Student: The target is UPF0102 protein Hhal_2103, from Gammaproteobacteria: MMAPQTTRNDPRQRGQEAEERARAYLEGQGLQTLARNFRTRRGEIDLIMADGGVTVFVEVRRRSHPGYGGATASVDRRKRQRLSRAASAWLARHPGWARFDVVATDGHEVHWVRDAFREES

The starting antibody Fv, numbered sequentially along each chain, is: VH: QVQLVQSGAEVKKPGSSVKVSCKASGGTKRLYSIHWVRQAPGQGLEYLGYIYVILGVANYNEKFKGRVTITADKSTSTAYMELSSLRSEDTAVYYCARPKNPSSPYGLDYWGQGTMVTVSS VL: DVVMTQSPLSLPVTLGQPASISCRSSQSLLLSNGDTLLYWFQQRPGQSPRRLIYKVSNRDSGVPDRFSGSGSGTDFTLKISRVEAEDVGVYYCMQSYQFPLTFGQGTKLEIK

Predicted structure:
């Protein structure tokens, strides 16, 4: 009964599965997929979705503890700059409202954090 | 309550640039998103664009053809709007505005006092 | 862009009488969740705009109950049940359904 499950040590394949799970979940919540794996020379965004008139830039995470450390607590300055550059490139061609969300999944559950960056006082 | 305090009036020559500041004070100093709206003398309200402050991602009304730049400095709770290649028709009062909280990013709940920019030859 | 059209553009009113301002959008402002993203602002002489009504009919805190908003789809109305001297100013509708934000031309309310 406790035999190890198939170990998938390919981070790319596990990331693609988490991304698809997040995308499908968000579409089930009424969002529309606009792009996947949007890349520029200076940045990358896992998913770009539409929530009505809002362009939602989504970071997908695979974690054992989806809520641990908060959605915005682990985004460092360098990561934020990469996200900002990719989002700016998208919005230059597709003007709109912008929001950043995080979706974390452990293979069973999806934890969606809308507007994931914490306010700083 | 939160107040948005803008920099003072400016007189500019055609072809120059102006940079207007908008500082949050009182209550919570968080900027969330900062929107810029202008009003020429005796005229209505015209939208310039906004910045999503957490990531420094800005989006602009196409009417300004890349002449407007909106930035923010979270450490000083201050947003800036710079308008370049000034023309006489840019003479206006420039307002900053922000929503009450992140869950209402499109509302213009709080307004600055306005900054008169006069462009004269 | 969504075009917002107000009427009338000039509205002289006798103190104590009602006033009504119309706003029409060039497209529906209704989201699938039932919200309609239409707002009303008041700008008194020499002041910054102040939001009165959000999402068609919700009064902001501190706004007198003589102000009411109504409408749906593309047609919206701001009413003042009994105009007071402090109501003098310009009134704007605004939509936030689609970037960029757009405003109506404004309705100047004056006491005659």
């Amino acid at each position: 009964m406790m035999a190890p499950q198939t170990t998938r040590n390919d981070p790319r394949q596990r990331g693609q599965e988490a991304e698809e799970r997040a995308r499908a979940y968000l579409e089930g919540q009424g969002l529309q997929t606009l792009a996947r794996n949007f890349r520029t020379r200076r940045g990358e965004i896992d998913l770009i979705m539409a929530d009505g008139g809002v362009t939602v830039f989504v970071e997908v995470r695979r974690r054992s503890h989806p809520g641990y450390g908060g959605a915005t607590a682990s985004v460092d300055r360098r990561k934020r700059q990469r996200l900002s550059r990719a989002a700016s490139a998208w919005l230059a061609r597709h003007p709109g409202w912008a929001r950043f969300d995080v979706v974390a999944t452990d293979g069973h559950e999806v934890h969606w954090v809308r507007d994931a960056f914490r306010e700083e006082s | 309550q939160v107040q948005l305090v803008q920099s003072g009036a400016e007189v500019k020559k055609p072809g120059s640039s102006v940079k207007v500041s908008c500082k949050a004070s009182g209550g919570t100093k968080r900027l969330y998103s900062i929107h810029w709206v202008r009003q020429a003398p005796g005229q209505g309200l015209e939208y310039l664009g906004y910045i999503y402050v957490i990531l420094g991602v800005a989006n602009y009304n196409e009417k300004f053809k890349g002449r407007v730049t909106i930035t923010a400095d979270k450490s000083t709770s201050t947003a800036y709007m710079e308008l370049s290649s000034l023309r006489s028709e840019d003479t206006a009062v420039y307002y900053c505005a922000r929503p009450k909280n992140p869950s209402s990013p499109y509302g213009l709940d709080y307004w600055g006092q306005g900054t008169m920019v006069t462009v004269s030859s | 862009d969504v075009v917002m059209t107000q009427s009338p553009l000039s509205l002289p009113v006798t103190l104590g009488q009602p006033a009504s301002i119309s706003c029409r959008s060039s497209q529906s402002l209704l989201l699938s969740n039932g919200d309609t993203l239409l707002y009303w602002f008041q700008q008194r002489p020499g002041q910054s705009p102040r939001r009165l009504i959000y999402k068609v009919s919700n009064r902001d805190s501190g706004v007198p109950d003589r102000f009411s908003g109504s409408g749906s789809g593309t047609d919206f109305t701001l009413k003042i049940s009994r105009v007071e001297a402090e109501d003098v100013g310009v009134y704007y509708c605004m939509q936030s359904y689609q970037f960029p934000l757009t405003f109506g031309q404004g309705t100047k309310l004056e006491i005659k």

Where do they meet?

Tutor: Target Trp97, in a loop, lies against heavy-chain His35, Tyr47, Tyr50 and Tyr106 and light-chain Phe99 and Leu101. CDR-H2 covers target Ser84, Phe100 and Phe117, while heavy-chain Arg30 forms a salt bridge with target Glu119. All structures and binding outcomes here are computed, not measured. Each candidate is built on and compared with the best design so far, the reference.

Student: Does heavy-chain p.Tyr32Ile help or harm binding?

Tutor: Neither, the prediction says. This CDR-H1 tyrosine only grazes target Glu119, and isoleucine makes no lasting contact. The heavy-chain Arg30 salt bridge also disappears, at no evident cost. The reference stays.

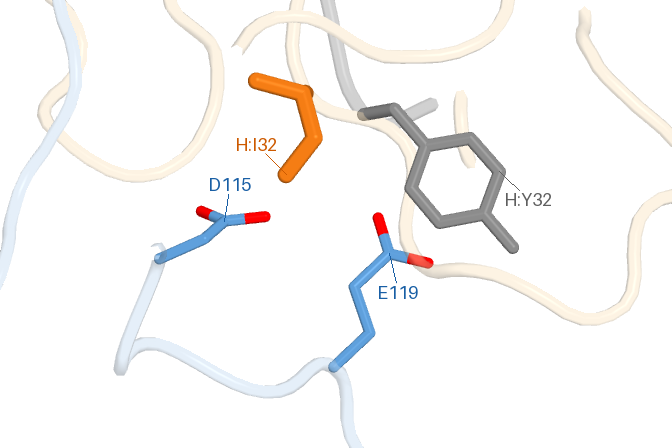
Heavy-chain p.Tyr32Ile is shown with the old side chain gray, the new one orange, and target Asp115 and Glu119 blue. Here and below, any dashes link polar atoms that lie close in one sampled model; the text goes by what most predictions agree on, which may be fewer bonds.

Student: How would binding shift with heavy-chain p.Tyr50Asp + light-chain p.Ser96Arg?

Tutor: It would likely weaken greatly. Tyr50 in CDR-H2 rests against target Trp97 and hydrogen-bonds to the backbone of target Gly96 and Ala98, while Ser96 in CDR-L3 bonds to that tryptophan through its backbone. The candidate cannot be placed reliably and is dropped, with neither substitution individually to blame on this evidence.

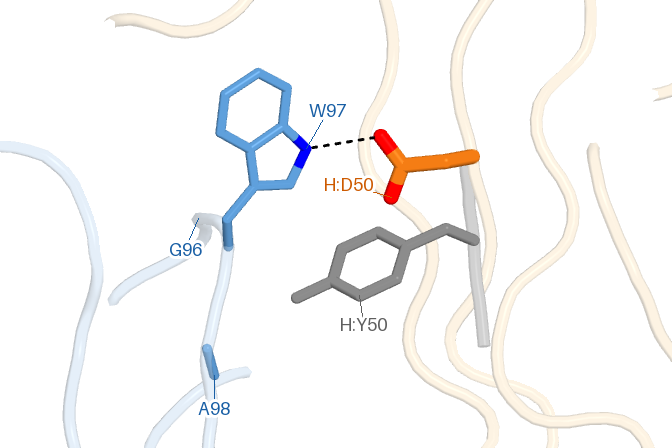
Heavy-chain p.Tyr50Asp appears beside target Gly96, Trp97 and Ala98.

Student: What is the expected outcome of heavy-chain p.Ser33Glu?

Tutor: Probably improved binding. Serine at this CDR-H1 position has no stable partner, whereas glutamate forms a salt bridge with target Arg118, which also gains contacts with heavy-chain Tyr52 and Pro105. Pairing that positive charge seems to outweigh losing the heavy-chain Arg30 salt bridge. This becomes the reference.

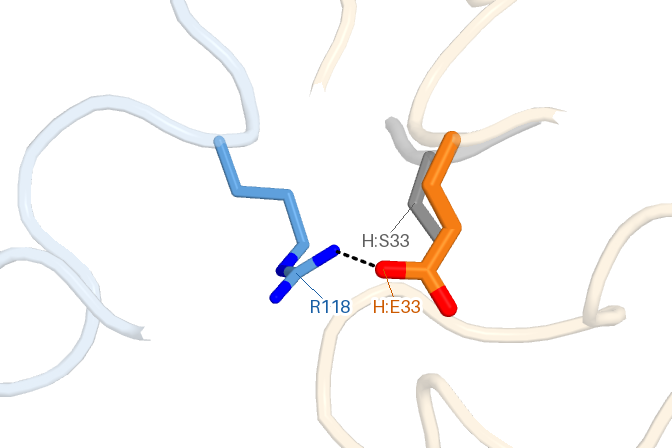
Heavy-chain p.Ser33Glu is drawn with target Arg118.

Student: How does heavy-chain p.Tyr50Asp + p.Pro102Ala compare with the reference?

Tutor: It probably underperforms badly, and is discarded. Tyr50 holds the target's Trp97 loop, and Pro102 in CDR-H3 touches target Arg118 and Glu119; with both replaced, no dependable pose emerges. Both candidates carrying Asp50 fare poorly, which casts suspicion on losing the aromatic ring, though neither isolates it.

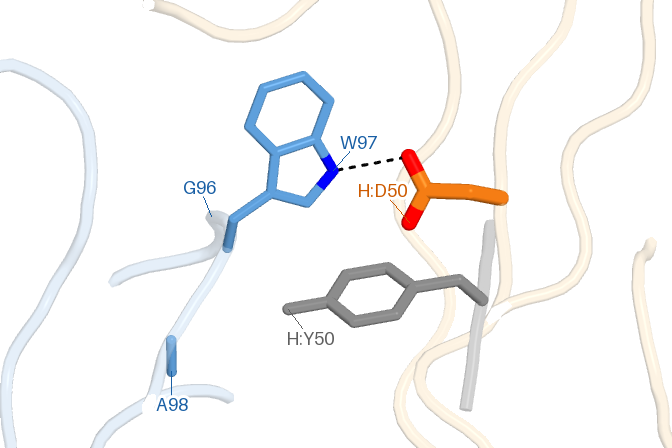
Heavy-chain p.Tyr50Asp is shown near target Gly96, Trp97 and Ala98.

Student: Tell me plainly whether light-chain p.Ser96Gly helps or harms.

Tutor: Neither, as modelled. Glycine keeps the hydrogen bond to target Trp97, which comes from the binder's backbone and needs no serine hydroxyl. Serine stays.

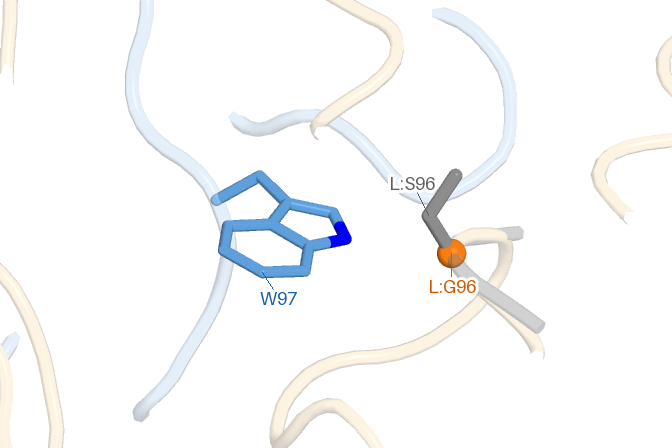
Light-chain p.Ser96Gly appears with target Trp97.

Student: Would heavy-chain p.Asn101Tyr shift binding?

Tutor: Probably not. Neither residue at this CDR-H3 position engages the target steadily, so the added ring apparently has nothing to grip. The reference stands.

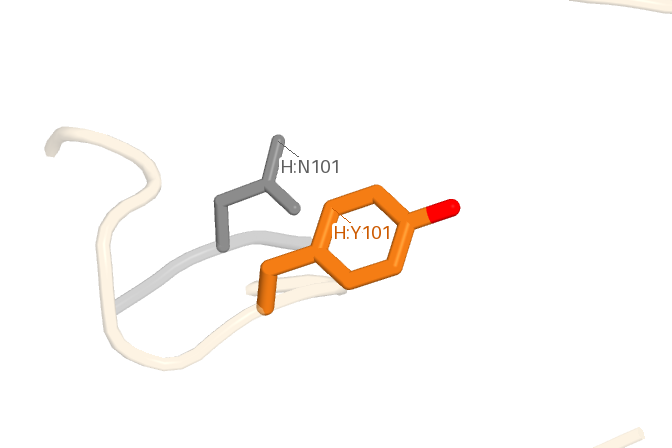
Heavy-chain p.Asn101Tyr is shown with no target residue close enough to draw.

Student: What should I expect from heavy-chain p.Pro105Ser?

Tutor: Probably unchanged binding, so proline stays. Serine gives up this CDR-H3 position's contact with target Arg118, and heavy-chain Tyr50 loses its bond to target Gly96. New contacts from CDR-H2 to target Phe117 and Ala87 may compensate.

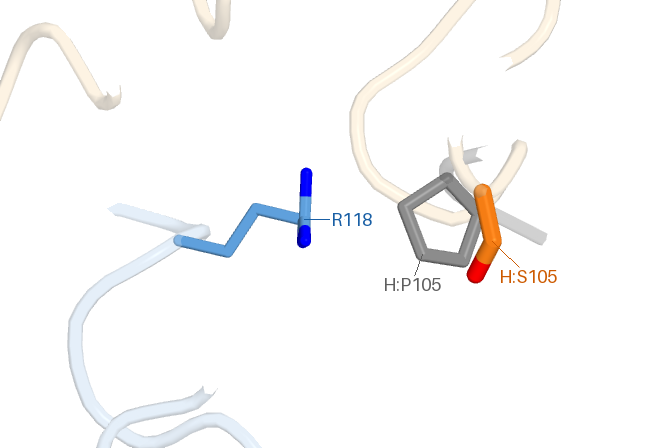
Heavy-chain p.Pro105Ser is drawn beside target Arg118.

Student: Evaluate light-chain p.Ser96Met against the reference.

Tutor: It probably matches the reference and is not adopted. Methionine makes the same backbone bond to target Trp97 as serine and glycine, suggesting that size matters little among these three.

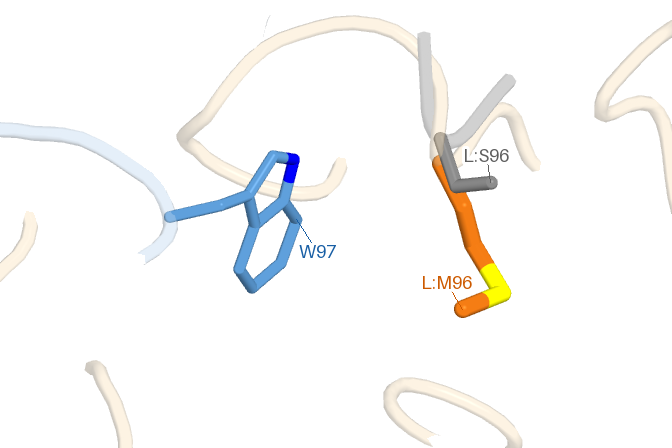
Light-chain p.Ser96Met is shown with target Trp97.

Student: Does heavy-chain p.Asn59Tyr help or harm?

Tutor: It harms predicted binding severely. Asn59 in CDR-H2 touches target Leu91 and hydrogen-bonds to the backbone of target Gly96. Tyrosine leaves the complex without a reliable arrangement, perhaps because its ring is too bulky for the space the small amide fills. Asparagine stays.

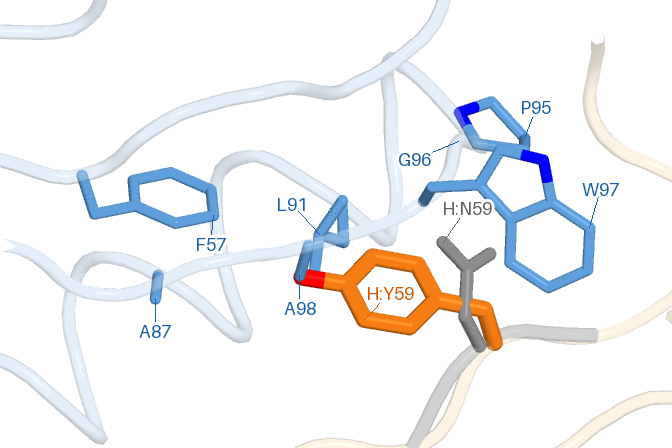
Heavy-chain p.Asn59Tyr is laid onto the earlier design's pose, among target residues including Leu91, Pro95, Gly96 and Trp97.

Student: How would binding respond to light-chain p.Leu101Tyr?

Tutor: It would likely weaken sharply, so leucine remains. Both residues at this CDR-L3 position contact target Trp97, but with tyrosine, heavy-chain Leu55 loses target Arg80 and heavy-chain Pro105 loses target Arg118. The larger ring may disturb the fit across the interface.

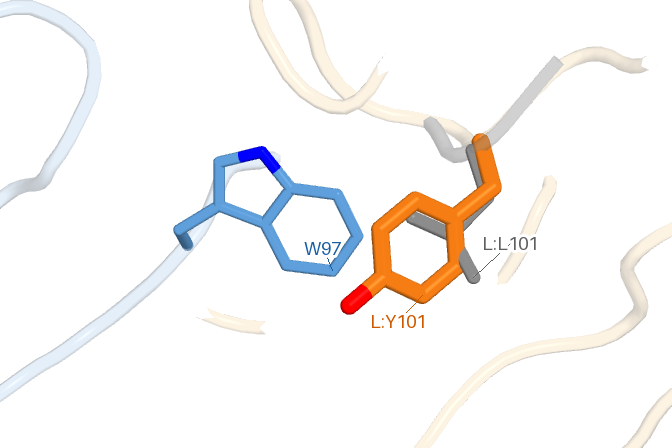
Light-chain p.Leu101Tyr appears beside target Trp97.

Student: What is the expected outcome of heavy-chain p.Tyr106Arg?

Tutor: Probably stronger binding. The CDR-H3 tyrosine lies against target Val54 and Trp97. Arginine gives up the valine, keeps the tryptophan and adds a hydrogen bond to the backbone of target Ala98. A long side chain tipped with hydrogen-bond donors plausibly suits this loop. It is carried forward.

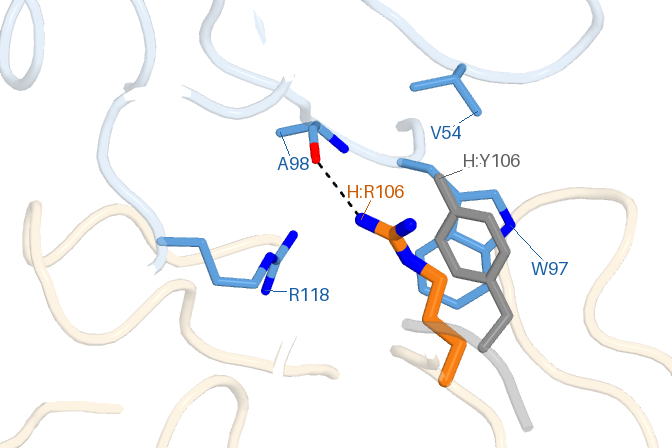
Heavy-chain p.Tyr106Arg is drawn with target Val54, Trp97, Ala98 and Arg118.

Student: How does light-chain p.Pro100Ile measure up?

Tutor: It probably falls far below the reference and is set aside. Neither residue has a steady target contact, yet the pose moves, and heavy-chain Lys65 and Arg106 lose their bonds to the backbone of target Ala92 and Ala98, respectively. Proline's rigidity may shape CDR-L3, where both its neighbours meet target Trp97.

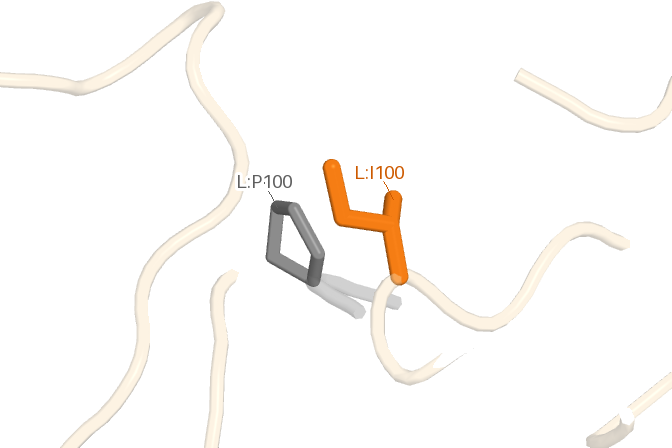
Light-chain p.Pro100Ile appears with no target residue near enough to include.

Student: Is heavy-chain p.Tyr32Trp helpful or harmful?

Tutor: Probably neither. Tyrosine and tryptophan both just brush target Arg118. As with isoleucine, the position seems tolerant, and tyrosine stays.

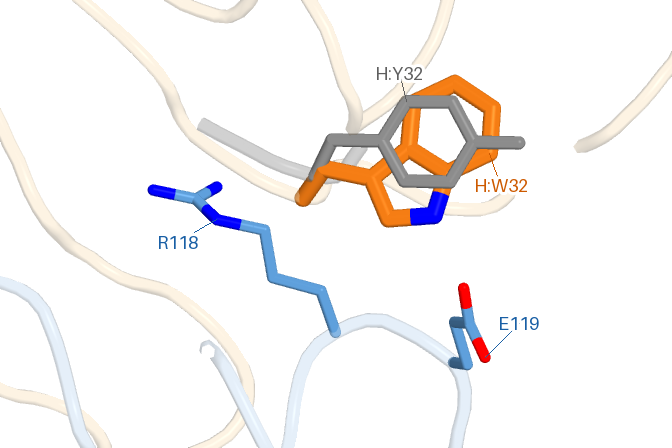
Heavy-chain p.Tyr32Trp is shown near target Arg118 and Glu119.

Student: How would binding shift with heavy-chain p.Ile54Ala?

Tutor: It would probably strengthen, making this the new reference. Both residues at this CDR-H2 position touch target Phe117 and Glu120, so the contacts do not explain the gain. A smaller side chain may simply fit more easily.

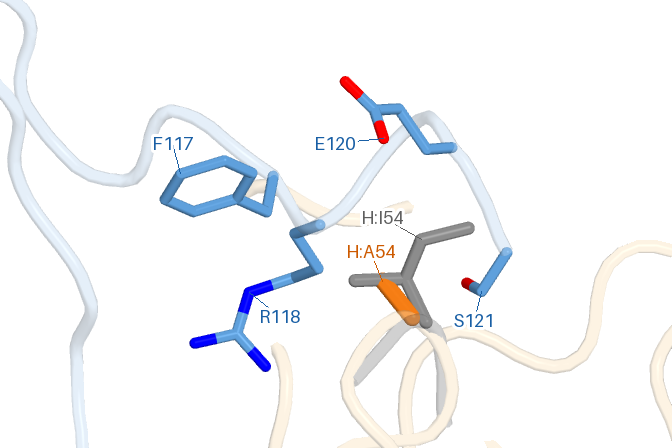
Heavy-chain p.Ile54Ala is drawn with target Phe117, Arg118, Glu120 and Ser121.

Student: What is expected of heavy-chain p.Pro99Ile + light-chain p.Ser32Pro?

Tutor: Probably improved binding, and both are kept. In CDR-H3, Pro99 has no stable target contact, while isoleucine grazes target Arg118. In CDR-L1, neither serine nor proline engages the target. An effect on loop shape is possible, but the contacts explain little, and neither substitution can be credited alone.

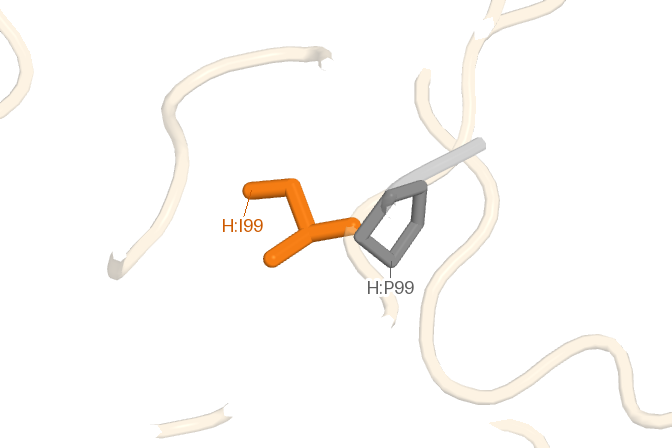
Heavy-chain p.Pro99Ile is shown with no target residue in drawing range.

Student: Evaluate heavy-chain p.Val53Ile + light-chain p.Gln98Glu.

Tutor: It probably underperforms the reference and is dropped. Val53 in CDR-H2 touches target Ser121, which isoleucine does not, while either residue at light-chain 98 only skims target Trp97. The heavy chain also loses Arg30's salt bridge, present again in the reference, Tyr32's backbone bond to target Ser121, and Ala54's contact with target Glu120. The hold on the target's tail appears to loosen, though the two substitutions cannot be separated.

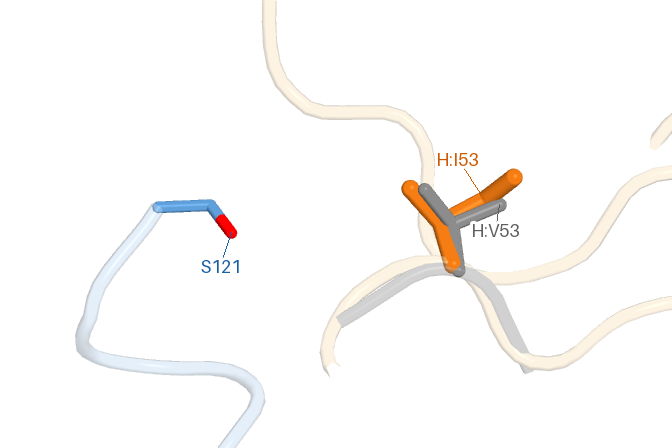
Heavy-chain p.Val53Ile appears beside target Ser121.

Student: Which design comes out best overall?

Tutor: The one with heavy-chain p.Ser33Glu + p.Ile54Ala + p.Pro99Ile + p.Tyr106Arg and light-chain p.Ser32Pro. It is predicted to bind far better than the starting design, with a confidently modelled interface.

Its sequence is: VH: QVQLVQSGAEVKKPGSSVKVSCKASGGTKRLYEIHWVRQAPGQGLEYLGYIYVALGVANYNEKFKGRVTITADKSTSTAYMELSSLRSEDTAVYYCARIKNPSSPRGLDYWGQGTMVTVSS VL: DVVMTQSPLSLPVTLGQPASISCRSSQSLLLPNGDTLLYWFQQRPGQSPRRLIYKVSNRDSGVPDRFSGSGSGTDFTLKISRVEAEDVGVYYCMQSYQFPLTFGQGTKLEIK

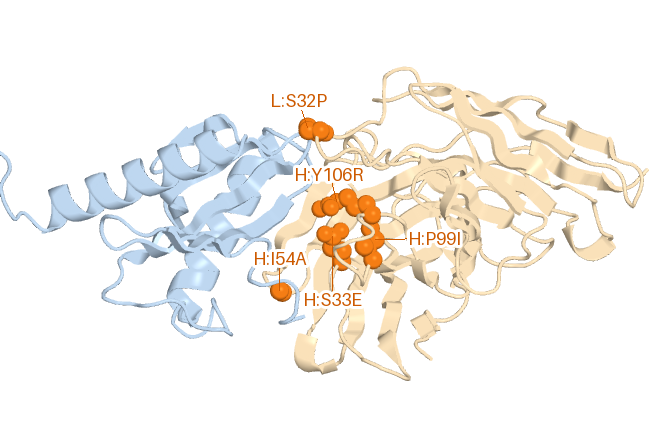
The whole final complex shows the target in pale blue, the binder in pale orange, and side chains that differ from the start as orange spheres.

Student: So what does this target want from a binder?

Tutor: The predictions favor enclosing target Trp97 with heavy-chain His35, Tyr50 and Arg106 and light-chain Phe99 and Leu101. They also favor hydrogen bonds to the target backbone on either side of it, supplied by heavy-chain Tyr50, Asn59 and Arg106.

Along the target's tail, they favor an acidic side chain at heavy-chain 33 to pair with target Arg118, and a small one at heavy-chain 54. Nearby, the aromatic and aliphatic side chains of heavy-chain Tyr52, Leu55 and Val57 cover target Phe100. Heavy-chain Ile99 and light-chain Pro32 are supported only as a pair, while the single substitutions at heavy-chain 32, 101 and 105 and light-chain 96 make little difference.

They argue against bulky tyrosine at heavy-chain 59 or light-chain 101, against the combinations containing heavy-chain Asp50, and against heavy-chain Ile53 together with light-chain Glu98. They also favor keeping light-chain Pro100, which seems to support the interface without steadily touching the target.